# Designing a minibinder for a winged helix-turn-helix regulator

The target is a winged helix-turn-helix transcriptional regulator from Actinomycetota, possibly a single domain of the full protein. The binder has 72 residues.

Target sequence: MRPVNRDPAAPLGLADQVAAELRRAIADGEAAVGERLPPAKDLAAVLGVNRNTVLAALRALRDEGLVDFRRGRGVIVAGTPERGAVVVRAGELVRLARHLGYGTEELVEIIRAVR

Starting binder: SKEELIKEIKEQIAKLENQRDKVVVPLIEEPETEEEKAFSEEQKEERDERLKAQIDSLQNQIDDLNEILAKL

Computed backbone of the complex, before any changes:
């Protein structure tokens, strides 16, 4: 992982820059699915940011499905950016299906029919 | 006044952010207690879901307040 740009005038906020660097590290295979990320304080030191900035970035990655929080195991890589994009689109489909009144089984059948 | 309302909303956001971080930090940084180590995998998953739901609930409240703040 590389230190982030600490320029406060940068277009992305500092937490967004940290999240982007962590996404890149996961995409490049520096942290594999199922691996534990270093503790937030260690990430903060390597990246040159405060710990709260790292925590904000980790929460964003969790919301995207790229990491998961596990009591006693820390922050675990749960997906790649490519898989995360699929998860986001699947979530949109699920919300649409629920809005239209489809149940889970009906949605699965619709997905299976897509070719 | 509008300035006083903005100040109160920012103070409530900070309070909620503190409460959220008091759930997040132990979840990802602290070791399990001896009692927790004895939990079944199902019990550990249920605990983790409950803690994440607490985080999500606090974050939703923060997001709602930030939306109000953005309109002021």
């Amino acid at each position: 992982m590389r230190p982030v740009n600490r320029d406060p005038a940068a277009p992305l906020g500092l937490a967004d820059q940290v999240a982007a660097e962590l996404r890149r590290a996961i995409a490049d295979g520096e942290a594999a699915v199922g691996e534990r990320l270093p503790p937030a304080k260690d990430l903060a030191a390597v990246l040159g940011v405060n710990r709260n900035t790292v925590l904000a970035a980790l929460r964003a990655l969790r919301d995207e499905g790229l990491v998961d929080f596990r009591r006693g195991r820390g922050v675990i890589v749960a997906g790649t950016p490519e898989r995360g994009a699929v998860v986001v689109r699947a979530g949109e489909l699920v919300r649409l299906a629920r809005h239209l009144g489809y149940g889970t089984e009906e949605l699965v059948e619709i997905i299976r029919a897509v070719r | 006044s509008k300035e006083e309302l903005i100040k109160e909303i920012k103070e409530q956001i900070a309070k909620l952010e503190n409460q959220r971080d008091k759930v997040v930090v132990p979840l990802i940084e602290e070791p399990e207690t001896e009692e927790e180590k004895a939990f079944s995998e199902e019990q550990k998953e249920e605990r983790d879901e409950r803690l994440k739901a607490q985080i999500d609930s606090l974050q939703n409240q923060i997001d709602d307040l930030n939306e109000i703040l953005a309109k002021l």

The site on the target spans helices bearing Arg51, Leu55, Leu58, Arg59 and Arg62, strands bearing Phe69, Arg70, Gly74 and Val75, and a loop containing Arg71. Below, target residues are labelled as such, and all others belong to the binder.

Each variant is made from, and compared with, the working design, meaning the best so far. All structures and effects come from computational prediction, so real binding may differ.

## 1. Position 47

We begin with aspartate in place of Arg47, a helix 3 residue lying against target Arg71 despite their shared positive charge. Predicted binding is much weaker. The binder cannot be placed reliably, so no contacts explain why an apparently complementary charge fails.

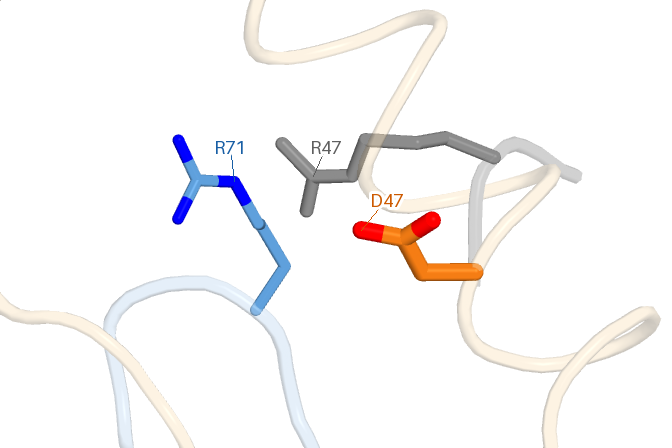
Aspartate (orange) in place of Arg47 (gray), overlaid on the earlier pose beside target Arg71 (blue). Throughout, dashed lines are the polar contacts of just the one model drawn; the discussion ignores those that don't recur across predictions.

## 2. Position 29

Glu29, in helix 1, forms a salt bridge with target Arg51. Aspartate in its place is predicted to be strongly deleterious, leaving the binding arrangement uncertain. Since the charge is preserved, glutamate's extra reach probably matters.

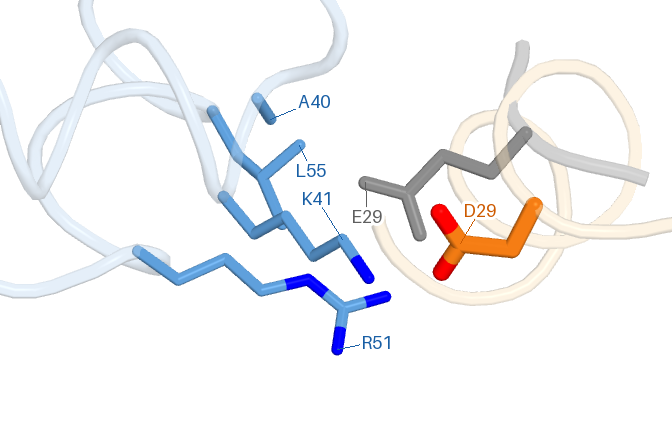
Aspartate at 29, overlaid on the earlier pose with target Ala40, Lys41, Arg51 and Leu55.

## 3. Positions 21 and 48

This variant has lysine in place of Asp21, the helix 1 salt bridge partner of target Arg59, and proline in place of Asp48, which grazes target Phe69, Arg70 and Arg71 from helix 3. Predicted binding falls sharply, and no dependable complex emerges. Charge repulsion or a helix distorted by proline could be responsible.

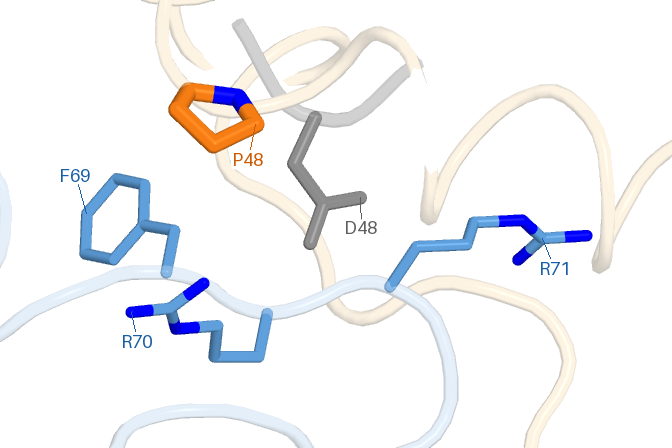
Proline at 48, overlaid on the earlier pose with target Phe69, Arg70 and Arg71.

## 4. Position 31

Next comes methionine in place of Pro31, a loop residue whose backbone hydrogen-bonds to target Arg71. The substitution is predicted to be highly deleterious. The binder's placement becomes doubtful, perhaps because proline's ring helps shape this loop.

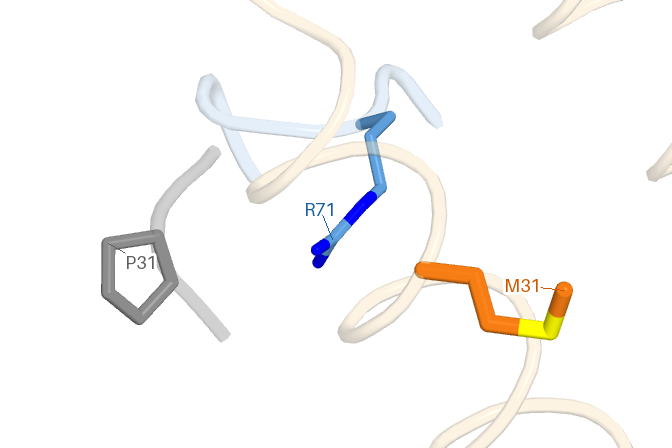
Methionine at 31, overlaid on the earlier pose near target Arg71.

## 5. Positions 33 and 36

Aspartate goes in place of Thr33, a loop residue brushing target Arg71, and tyrosine in place of Glu36, which packs and pairs with that arginine from helix 2. Predicted binding is far weaker, with no trustworthy arrangement. Losing the salt bridge is a plausible cause, but the two effects cannot be separated.

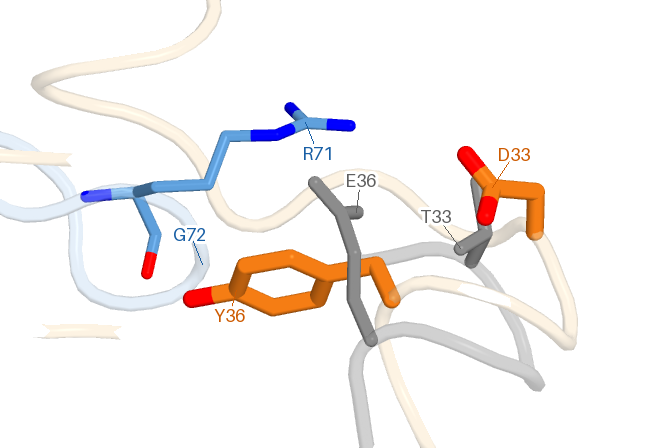
Aspartate at 33 and tyrosine at 36, overlaid on the earlier pose with target Arg71 and Gly72.

## 6. Positions 24 and 52

Here we have methionine in place of Val24 and valine in place of Lys52. Val24, in helix 1, scarcely reaches target Arg59 and Phe69. Lys52, in helix 3, rests against target Arg62 and forms a salt bridge with target Asp68. Predicted binding is much stronger, and both substitutions enter the working design.

Met24 lies against target Leu55, Arg59 and Phe69, while Val52 meets target Arg62 and Phe69. Methionine may fill hydrophobic space that valine could not reach, and removing lysine may ease repulsion near target Arg62. Neither can be credited alone. The gain comes despite losing the salt bridge and some contacts made by Ile28, Glu30 and Glu32.

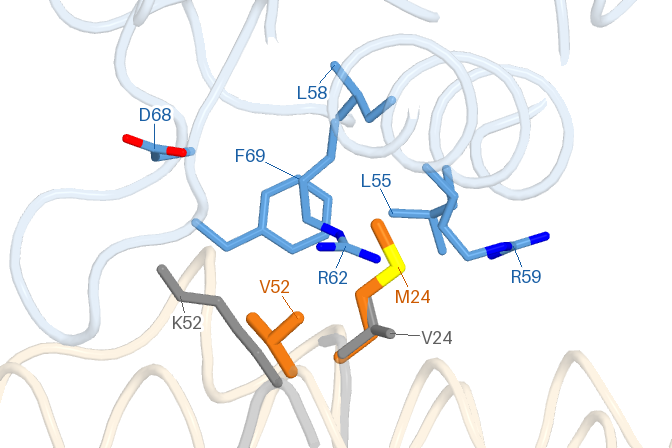
Methionine at 24 and valine at 52, with target Leu55, Arg59, Arg62, Asp68 and Phe69.

## 7. Position 21

Asparagine in place of Asp21 puts a neutral group of similar shape where the acid pairs with target Arg59. Predicted binding weakens greatly. Asn21 hydrogen-bonds to target Asn52 instead, and Arg20 stops packing against target Arg59. The negative charge appears to matter.

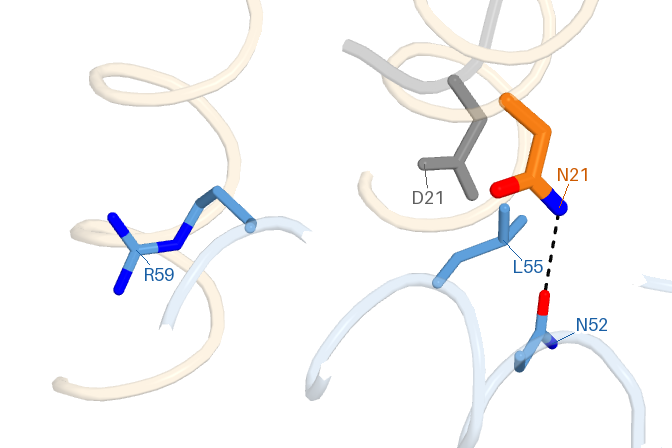
Asparagine at 21, with target Asn52, Leu55 and Arg59.

## 8. Position 47

Consider tyrosine in place of Arg47, the like-charged neighbour of target Arg71. Predicted binding is weaker, although the ring still lies against that residue. As with aspartate, removing the apparent repulsion does not help. Arginine might support the binder's acidic loop region, but the contacts leave this open.

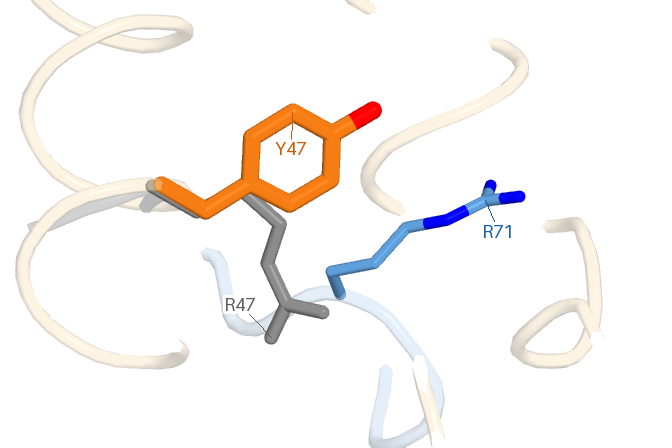
Tyrosine at 47, beside target Arg71.

## 9. Position 33

Thr33 makes only glancing contact with target Arg71. Asparagine in its place is predicted to be severely deleterious, and the binder finds no reliable position. So slight a contact hardly explains this; threonine may instead stabilize the turn into helix 2.

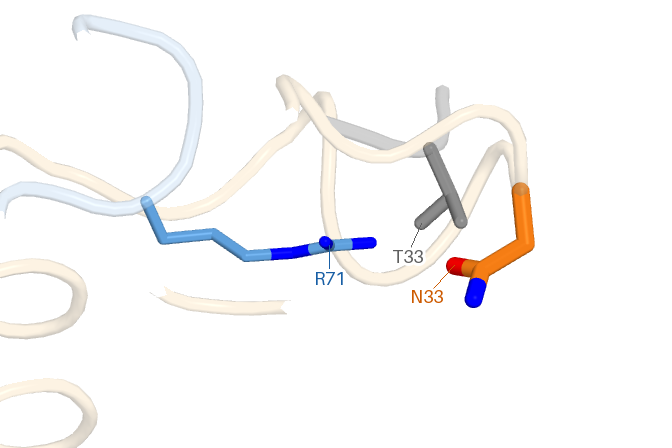
Asparagine at 33, overlaid on the earlier pose near target Arg71.

## 10. Position 39

This variant puts methionine in place of Phe39, a loop residue with no consistent target contact. The substitution is predicted to be neutral and is not kept. Methionine also stays out of the interface, and a new salt bridge between Glu30 and target Arg71 brings no evident advantage.

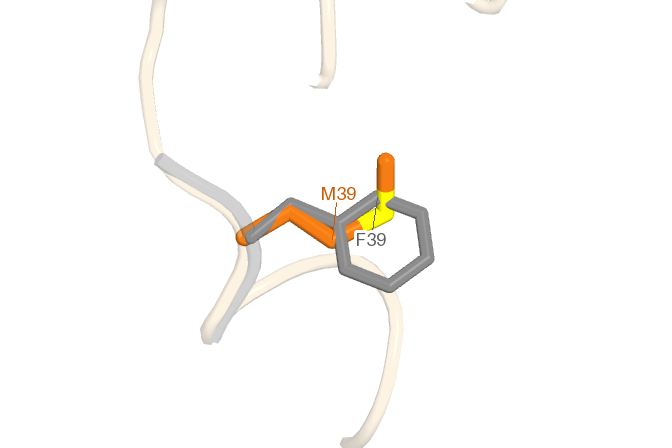
Methionine in place of Phe39, with no target residue close enough to draw.

## 11. Positions 32 and 48

Valine stands in place of Glu32, a loop residue touching target Arg71, and glutamate in place of Asp48, which now contacts target Arg70 and hydrogen-bonds to the backbone of target Arg71. Together they weaken predicted binding.

Both positions keep these contacts, and Glu48 adds a salt bridge to target Arg70. However, Glu36 and Arg47 no longer pack against target Arg71, nor Val52 against target Arg62. Those losses may outweigh the new polar bonds.

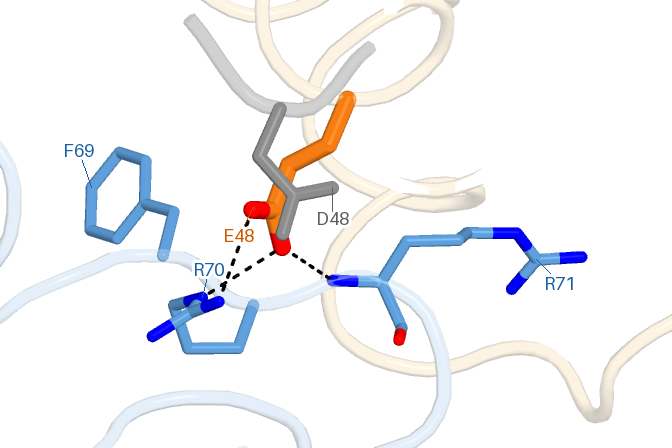
Glutamate at 48, with target Phe69, Arg70 and Arg71.

## 12. Position 26

Pro26, in helix 1, hydrogen-bonds through its backbone to target Arg71. Phenylalanine in its place is predicted to be beneficial and joins the working design.

Phe26 keeps the hydrogen bond and also packs against the arginine, whose flat, charged group is a good partner for an aromatic ring. Asp21, Met24 and Ile28 gain contact with target Leu55, Leu58 and Gly74, respectively, while Val52 leaves target Phe69. The benefit may come from the ring itself or from a closer fit of helix 1.

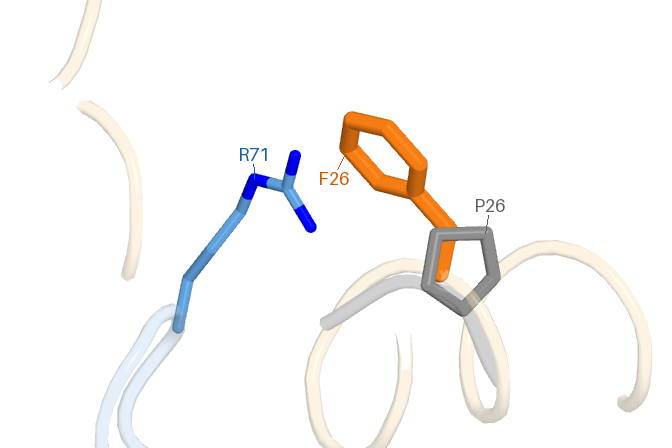
Phenylalanine at 26, beside target Arg71.

## 13. Position 21

Now take isoleucine in place of Asp21, which touches target Leu55 and pairs with target Arg59. Predicted binding is weaker. Ile21 rests against target Asn52, while Gln59 hydrogen-bonds to target Arg59. These contacts apparently cannot replace the salt bridge.

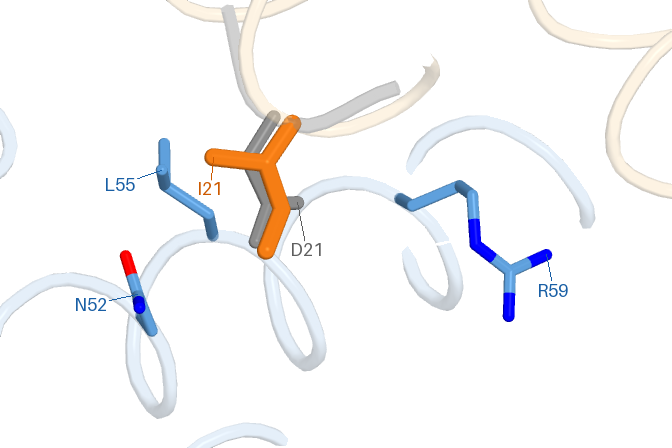
Isoleucine at 21, with target Asn52, Leu55 and Arg59.

## 14. Positions 28 and 30

Glutamine in place of Ile28 is combined with tyrosine in place of Glu30. Ile28, in helix 1, sits against target Phe69, Gly74 and Val75, and the loop backbone at Glu30 hydrogen-bonds to target Arg71. The pair is predicted to be strongly deleterious.

Tyr30 retains the backbone bond. Gln28 still touches target Val75 but turns to target Arg36, Pro38, Pro39 and Ala40, while Asp21 loses its salt bridge and Met24 some packing. A polar side chain seeking hydrogen bonds may pull the helix out of position.

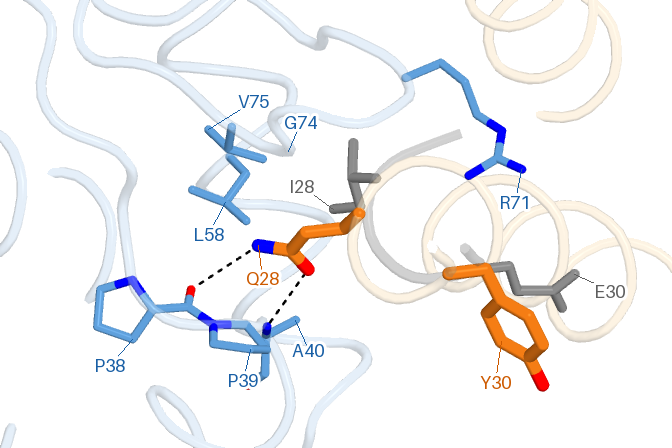
Glutamine at 28 and tyrosine at 30, with target Pro38, Pro39, Ala40, Arg71 and Val75.

## 15. Position 43

Gln43, in helix 3, has no persistent partner on the target. With glutamate in its place, predicted binding is essentially unchanged, so glutamine stays. The added charge finds no steady partner either, which probably explains the result.

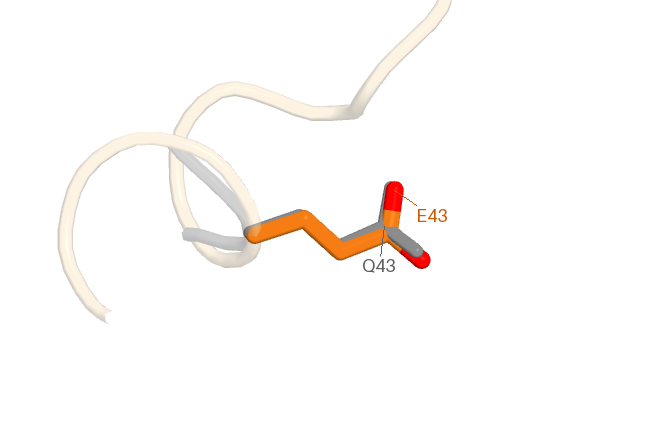
Glutamate in place of Gln43, with no target residue close enough to draw.

## 16. Positions 28 and 31

Methionine goes in place of Ile28, on the target's strands, and aspartate in place of Pro31, whose backbone bonds to target Arg71. Predicted binding drops steeply.

Met28 keeps target Phe69 and Val75 but loses target Gly74, and Asp31 only skims target Arg71. Glu29 abandons target Ala40 and Arg51 for target Arg71. Either substitution could drive this rearrangement.

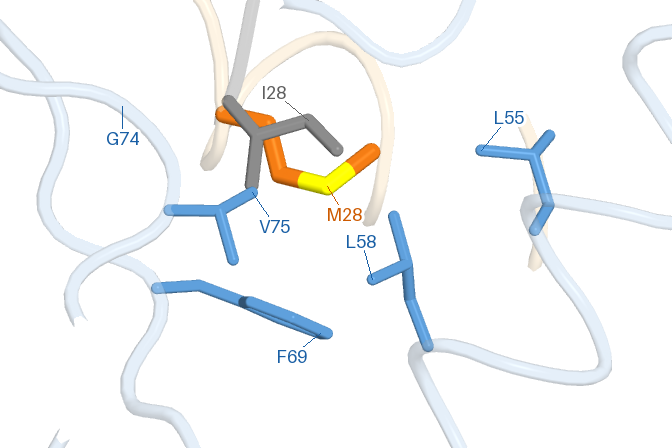
Methionine at 28, with target Leu55, Leu58, Phe69, Gly74 and Val75.

## 17. Positions 24 and 28

This variant has tryptophan in place of both Met24 and Ile28, which between them cover the target's hydrophobic surface from Leu55 and Leu58 to Phe69 and Val75. Predicted binding is much weaker, and no convincing complex forms. The rings may be too bulky to fit together here.

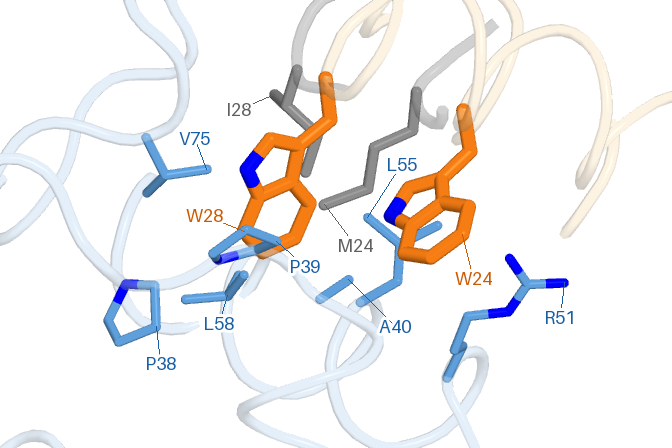
Tryptophans at 24 and 28, overlaid on the earlier pose with target Ala40, Arg51, Leu55, Leu58 and Val75.

## 18. Positions 21 and 24

Histidine in place of Asp21, the partner of target Arg59, accompanies glutamate in place of Met24, which contacts target Leu55, Leu58, Arg59 and Phe69. The combination is predicted to be very deleterious.

His21 hydrogen-bonds to target Asn52. Glu24 takes over the salt bridge to target Arg59 but loses the hydrophobic contacts, which seems a poor exchange.

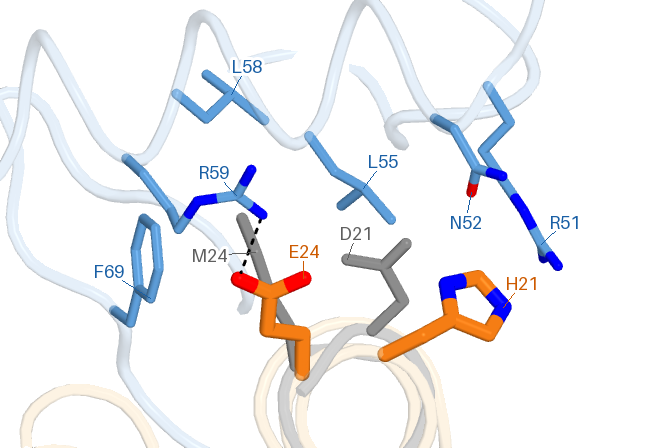
Histidine at 21 and glutamate at 24, with target Asn52, Leu55, Leu58, Arg59 and Phe69.

## 19. Positions 25 and 27

Helix 1 receives methionine in place of Val25, which lightly touches target Arg51 and Leu55, and phenylalanine in place of Leu27, which lies against target Phe69 and Arg71. Predicted binding is weaker.

Met25 packs more fully against its neighbours, and Phe27 adds target Arg70. Yet Glu29 loses its salt bridge to target Arg51, and Glu36 its packing against target Arg71. The added bulk may displace more valuable interactions.

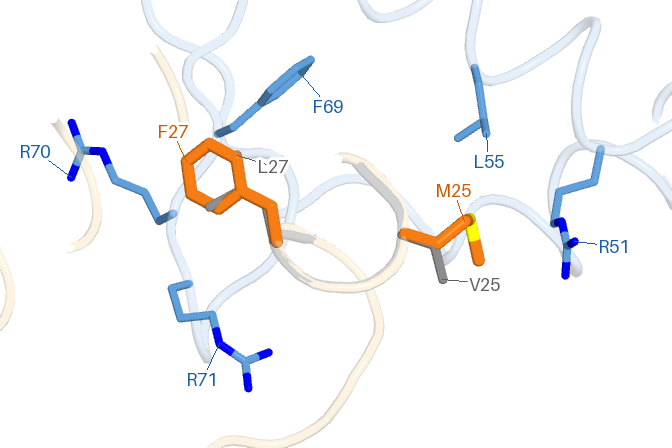
Methionine at 25 and phenylalanine at 27, with target Arg51, Leu55, Phe69, Arg70 and Arg71.

## What the target wants from a binder

The best design is variant 12, carrying Met24, Phe26 and Val52. Its modelled interface is confident, and its predicted binding is much stronger than that of the starting binder.

Final binder: SKEELIKEIKEQIAKLENQRDKVMVFLIEEPETEEEKAFSEEQKEERDERLVAQIDSLQNQIDDLNEILAKL

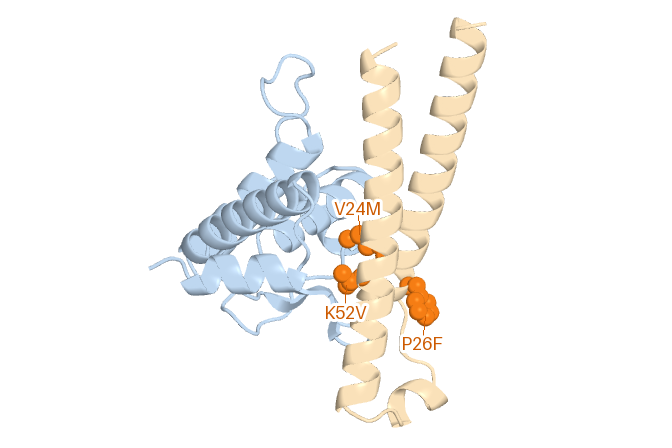
The whole final complex, with the target pale blue, the binder pale orange, and Met24, Phe26 and Val52 as orange spheres.

The predictions favor moderately sized hydrophobic side chains along helix 1, where Met24, Leu27 and Ile28 together cover target Leu55, Leu58, Phe69 and Val75. Acids meet the surrounding arginines: Asp21 pairs with target Arg59, Glu29 with target Arg51, and the untested Asp56 with target Arg62. Val52 arrived with Met24 and is not among the final steady contacts, so its own contribution is unknown.

Around target Arg71, the predictions favor an aromatic ring at 26, retention of Glu36 and Arg47, and a loop that keeps Pro31 and Thr33 and offers backbone hydrogen bonds. They argue against removing the charge at 21, shortening the acid at 29, or replacing Arg47 merely because it neighbours a like charge. Polar or very bulky residues at 24 and 28 also look unfavorable, although that evidence comes only from paired substitutions.